# Substitutions in a minibinder against Bdellovibrio SM-20-related protein

The surface covered on the target, SM-20-related protein from Bdellovibrio, was largely hydrophobic: a helical face and the exposed edge of the neighbouring β-sheet. The starting 76-residue minibinder laid its first helix against that face and paired its third strand with the sheet. All structures and binding changes described here were predicted by computer, and none was measured experimentally.

Target sequence: MNTGIRGDFTLWLEQDTGSDLQKQFLAELEILRQKLNKNFYLGLQRFESHFALYPPGGGYDKHIDNHRGSGARRITFILYLNAHWQKGDGGELSLYSPEDENLLLAQVQPRLGTFVLFRSDLFPHQVEKSHSPRLSLTGWFRNDAS

Starting binder: MVEEELSNFFLQIRLVAPHMKKKKKKDDHGVLQLTYKDENGKKRKATLSYYFDKETPIFYVVHPEDDDDEEEEEEE

Modelled complex:
Amino acid sequence: MNTGIRGDFTLWLEQDTGSDLQKQFLAELEILRQKLNKNFYLGLQRFESHFALYPPGGGYDKHIDNHRGSGARRITFILYLNAHWQKGDGGELSLYSPEDENLLLAQVQPRLGTFVLFRSDLFPHQVEKSHSPRLSLTGWFRNDAS
Amino acid sequence: MVEEELSNFFLQIRLVAPHMKKKKKKDDHGVLQLTYKDENGKKRKATLSYYFDKETPIFYVVHPEDDDDEEEEEEE
């Protein structure tokens, strides 16, 4: 397992094949897409999402979410799913300044119900190594047609 | 997956989304706390933290009240 750059596996969500709860999540993302477009004039056309699981010891080195050659991923979103996540478990999302990649803006515990939203191409970020399995629903609002 | 907590997430995101908008003044960060009642009538809290600079960057964190934060209601 590659734990130096990205140490997760993914399971993509499909609009027609999920539980009622997964379908509700996708519906809320659609509402959010429309509000973001209205408030920020972003031109978001669609979104994609998947479960991501980092095993114990897994993490993700500092990077920017940039789809090389296209830039179609405009907004990253993450819903964290880990009940009972405590200080000392690791797994924080560390988010850094677009103007200074060494300036830490926030660290976010991956606790159940926490939701993060950021410009994909601006914010360097890192997943700190965790001591427990770390689950999220992760995805992107995109500005291209599917 | 805890169904009740996901239902609360849906309420939280609907509550905070109207506040995810451009600010008149440049702020590096801020916090907005909002209170709502869940499907069972229980009072809950959603917190919107935001971080951005001069341009129209978007960085938001929405989080629920901690599971064991009975004392924090007094600190609101």

Every substitution was made in the binder, and each round was compared with the working design, the best up to that point.

## Round 1: L6E + F10M + V62S

L6E + F10M + V62S was expected to hurt binding badly. Binder L6 and F10 had rested on target L21, with F10 also reaching Q24, F25 and E28, while binder V62 made a backbone hydrogen bond to target F115. No reliable binding pose emerged. Charge beside a hydrophobic patch was a plausible culprit, but the substitutions could not be separated.

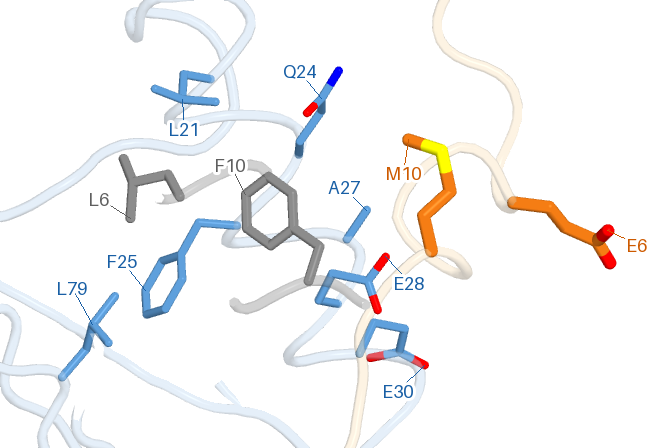
L6E and F10M overlaid on the earlier pose near target L21, Q24 and F25, with old side chains gray, new ones orange and target residues blue. Throughout, dashed lines are the polar contacts of just the one model drawn; the text follows the consensus of the predictions, so the two can differ.

## Round 2: A17F + K22H + F59Y

A17F + K22H + F59Y was computed to be unfavorable. Binder A17 had grazed the target's helical face, K22 had leaned on target F40, and F59 had sat among target L95, A106, V116, F118 and F123. Added bulk or a buried hydroxyl might have interfered, though the uncertain pose left this open.

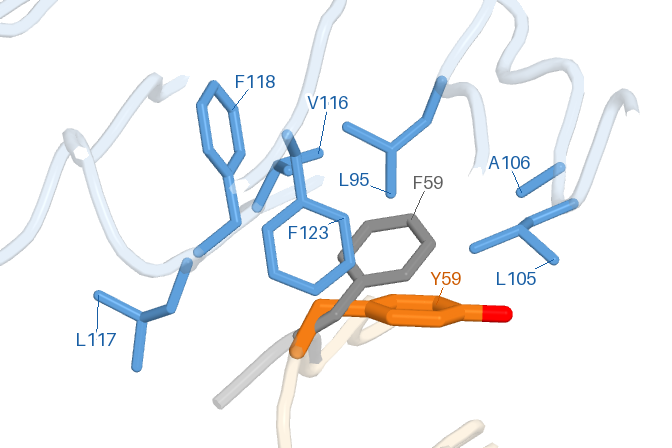
F59Y near target L95, F118 and F123.

## Round 3: Y51L

Y51L was expected to reduce affinity sharply. The tyrosine, on the binder's second strand, had covered target L105 and A106. Leucine gave no dependable pose, suggesting that hydrophobicity alone could not replace the ring.

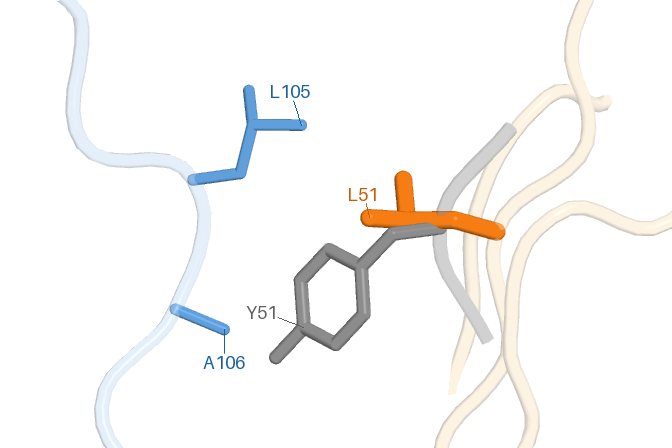
Y51L beside target L105 and A106.

## Round 4: L6M

L6M was expected to make a weaker binder. The helix leucine had touched target L21, and with methionine the binder could not be placed reliably. A more flexible chain may have fitted less snugly.

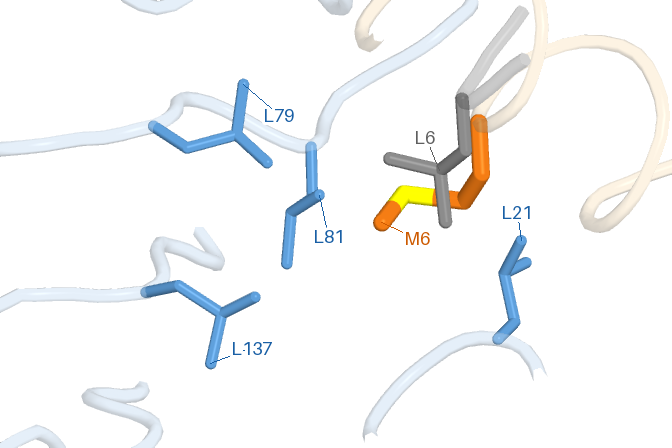
L6M near target L21, L79 and L81.

## Round 5: L6V

L6V was computed to be strongly unfavorable, and its pose was also uncertain. Valine is shorter than leucine and less suited to helices, either of which could have loosened the contact with target L21.

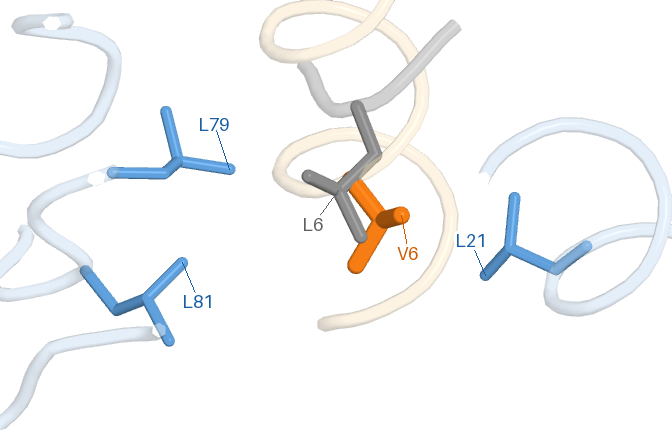
L6V near target L21, L79 and L81.

## Round 6: K22L

K22L was expected to hurt. This binder loop lysine had lain against target F40. Although leucine would ordinarily suit an aromatic neighbour, no convincing pose was found, and the contacts offered no explanation.

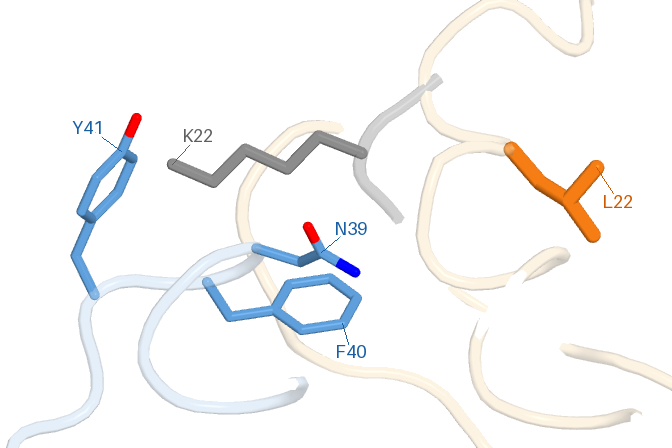
K22L overlaid on the earlier pose beside target N39, F40 and Y41.

## Round 7: D66W

D66W was expected to enhance affinity and was carried into the working design. The aspartate, in the loop after the binder's third strand, had no lasting target contact, whereas tryptophan lay against target R111. An indole ring pairs well with arginine, which probably extended the interface. Binder I58 and F59 also gained contact with target I75 and L105, respectively.

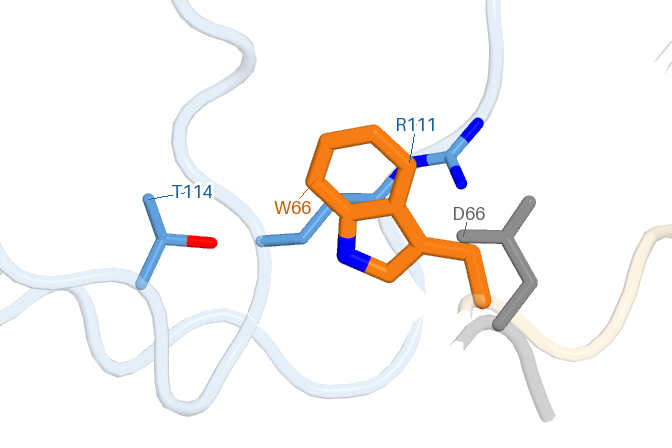
D66W near target R111 and T114.

## Round 8: F52K

F52K was expected to make a much weaker binder. The second-strand phenylalanine had only brushed target F123, and lysine made no persistent contact. Binder Y51 shifted from target A106 toward P98 and F123, and binder Y60 lost target F40. The ring may therefore have supported the binder's own sheet.

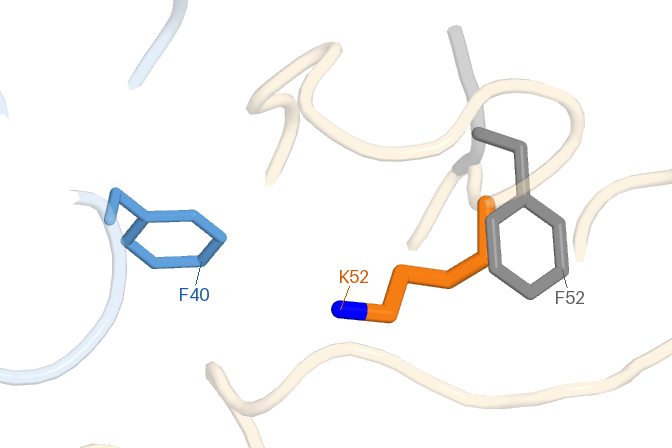
F52K near target F40.

## Round 9: Y51I

Y51I was expected to hurt considerably. Tyrosine's contacts with target L105 and A106 gave way to an unreliable pose. Isoleucine suits strands, so this result, like that for leucine, pointed to a need for the ring's breadth or reach.

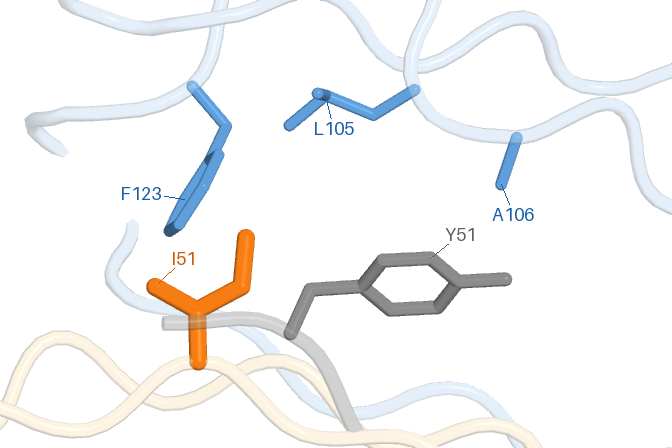
Y51I near target L105, A106 and F123.

## Round 10: H63R

H63R was computed to be unfavorable. Histidine, late in the binder's third strand, had rested on target T114, which arginine merely grazed. Binder D53 also came close to the like-charged target E99. The compact ring apparently fitted this edge better.

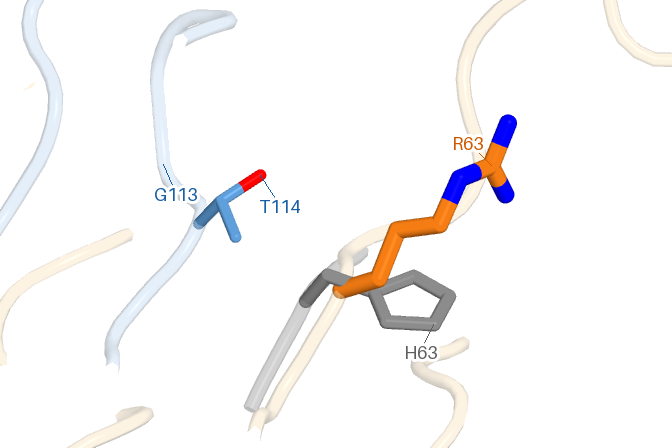
H63R beside target G113 and T114.

## Round 11: K21D + F52K + T56N

K21D + F52K + T56N was expected to reduce affinity. Binder position 21 lost its contact with target N39, and K52 again had no steady partner. Binder T56 had hydrogen-bonded to target R119, whereas asparagine lay against target F40. Binder M20 also lost its backbone bond to target N39. The decline was milder than with F52K alone, for unclear reasons.

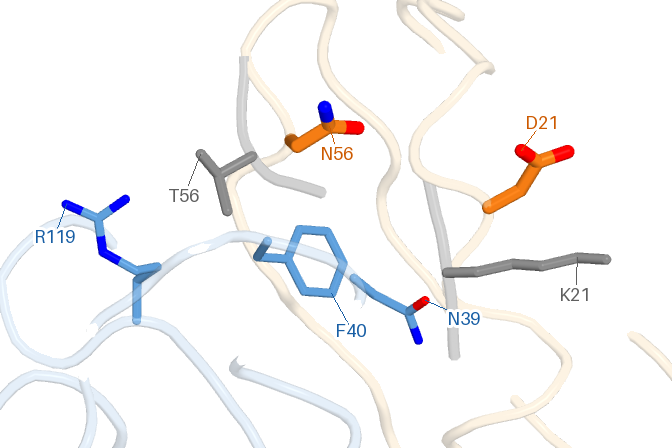
T56N and K21D near target N39, F40 and R119.

## Round 12: K22S

K22S was computed to be highly unfavorable. Serine lacks the long carbon chain that lysine had laid on target F40, a possible cause, but the pose was too uncertain to tell.

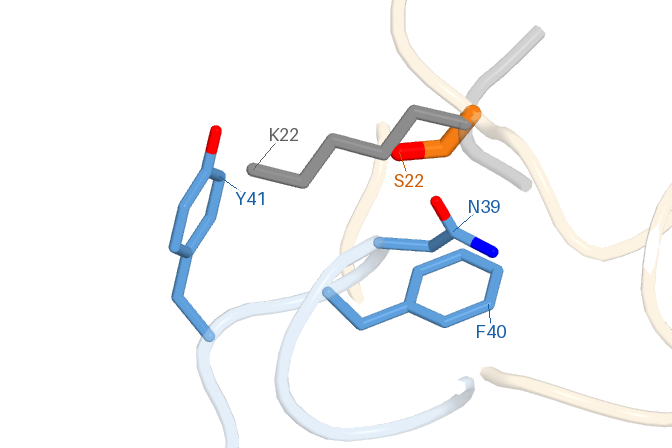
K22S near target N39, F40 and Y41.

## Round 13: F59M

F59M was expected to lower affinity substantially. This third-strand phenylalanine had contacted target L95, L105, A106 and F123. Methionine kept most of these, exchanging A106 for F118. Since the neighbours changed so little, the loss probably reflected how well a rigid ring filled the pocket.

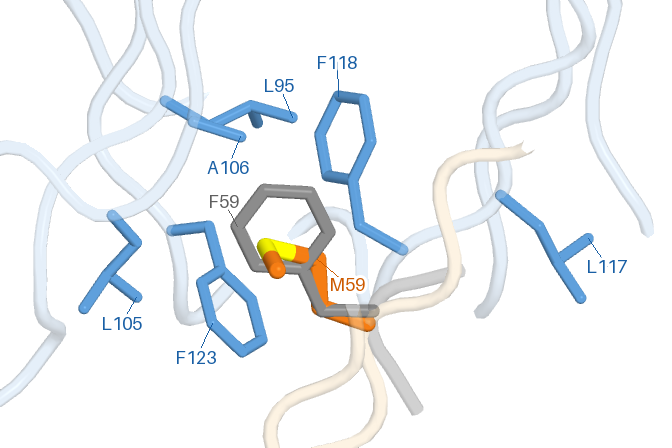
F59M among target L95, L105, F118 and F123.

## Round 14: F9D

F9D was expected to hurt severely. The helix phenylalanine had nestled against target F25, L79 and F115, and no trustworthy pose remained with aspartate. Burying a carboxylate among those side chains would likely be costly.

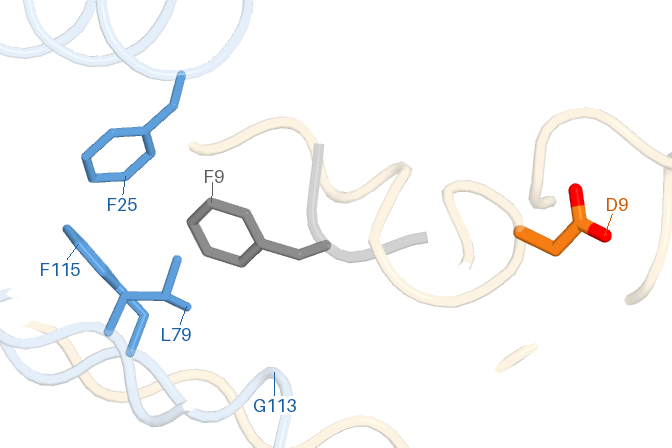
F9D overlaid on the earlier pose near target F25, L79 and F115.

## Round 15: M20I + I58F + F59M

M20I + I58F + F59M was expected to give a weaker binder. Binder I20 kept the backbone bond to target N39 and added packing on K35, L36 and F40. Binder F58 reached target L36 and L42 while leaving F118, and M59 again lost target A106. The new contacts may have partly offset the cost of F59M.

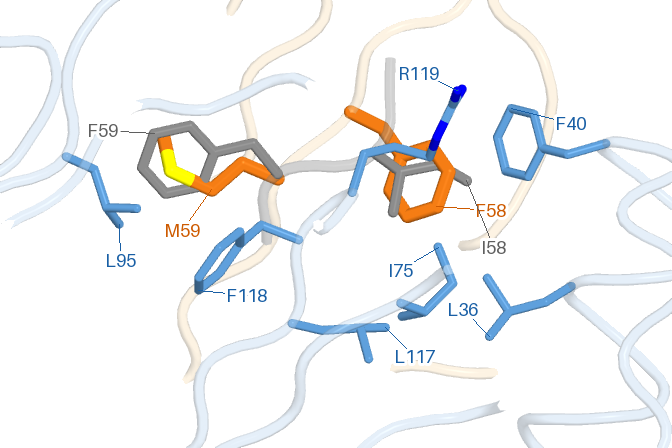
I58F and F59M near target L36, F40, L95 and F118.

## Round 16: P18D + I58F + F59M

P18D + I58F + F59M was expected to leave affinity about unchanged and was not adopted. Binder position 18, in the first helix, only skimmed target K35 with either residue. Binder F58 again reached target L36 and L42, and M59 now retained target A106. Because F59M alone had been so costly, P18D, I58F or both apparently compensated.

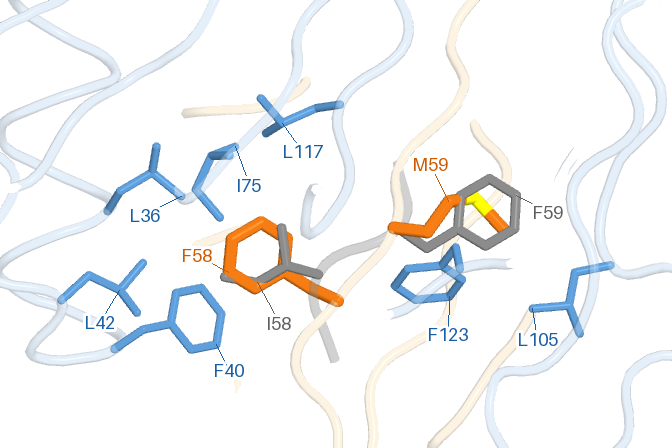
I58F and F59M near target L36, L42, L105 and F123.

## Round 17: K22R

K22R was computed to be very unfavorable. Arginine kept the contact with target F40 and added Y41, but binder Y51, F59 and Y60 lost target A106, L105 and F40, respectively. Why every replacement for this lysine fared worse, even one keeping its charge, remained unclear.

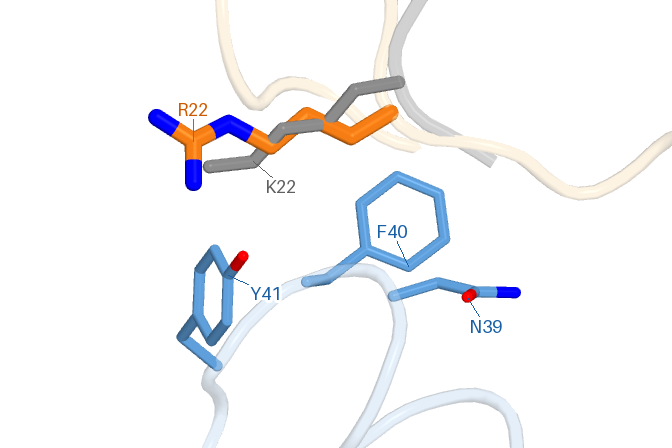
K22R beside target N39, F40 and Y41.

## Round 18: P18D + P57K + I58F

P18D + P57K + I58F was expected to help, and all three substitutions joined the working design. Binder D18 had no steady contact. Third-strand P57 had touched target F40, whereas lysine lay along target P98, L122 and F123 and formed a salt bridge with E99. Binder F58 extended to target L36 and L42 while keeping the backbone bond to R119. Fuller hydrophobic packing and a complementary charge were plausible contributors, but none of these substitutions was tried alone.

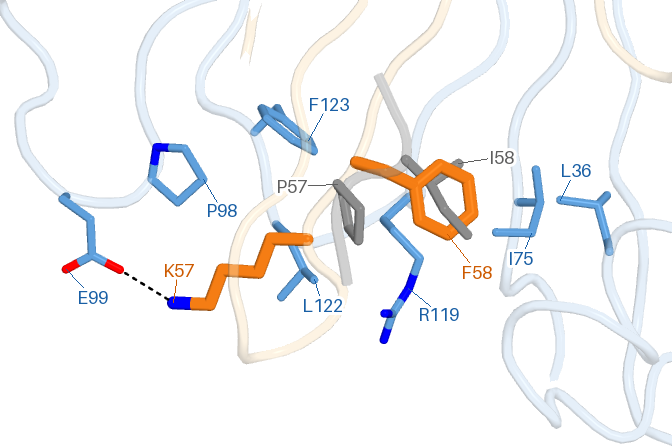
I58F and P57K near target L36, I75, P98, E99 and F123.

## Round 19: F9A

F9A was expected to make a stronger binder and was kept. By then, binder F9 had moved from its original pocket to target L112 and G113. Alanine retained L112, and binder Q12 took up G113. A small, helix-favoring residue may have let the helix settle closer without the charge that aspartate had brought, although F9D was tested in an earlier design.

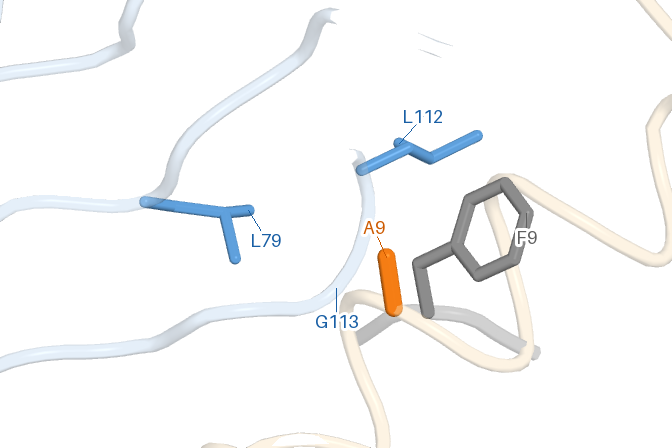
F9A near target L79, L112 and G113.

## The resulting design

The overall best carried F9A + P18D + P57K + I58F + D66W. It had a confidently modelled interface and was expected to be a much stronger binder than the start.

Final binder: MVEEELSNAFLQIRLVADHMKKKKKKDDHGVLQLTYKDENGKKRKATLSYYFDKETKFFYVVHPEWDDDEEEEEEE

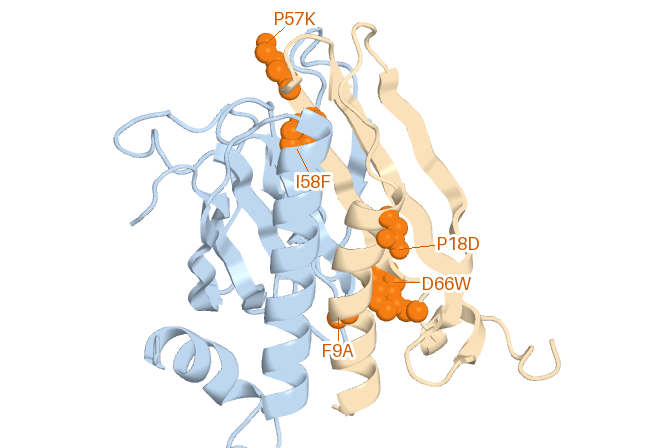
The final complex, with the target pale blue, the binder pale orange and substituted side chains as orange spheres.

## What the target wants from a binder

The predictions favored a binder strand whose positions 58, 60 and 62 paired through the backbone with target R119, L117 and F115. Aromatic side chains flanked that pairing: binder Y51 over target L105, F59 in the pocket around target L95 and F123, and W66 against target R111. Binder F58 beside target L36 and L42, and K57 near target P98, were supported only as a group with D18.

Along the binder helix, the models preferred leucine at position 6 against target L21, with F10 and I13 covering the hydrophobic face and R14 pairing with target E28. Position 9 ultimately did better small and uncharged. Binder K22, F52 and H63 were best left alone.

The predictions argued against aspartate at binder position 9, aliphatic replacements for the rings at 51 and 59, and assuming that conservative substitutions such as L6M or K22R would be harmless.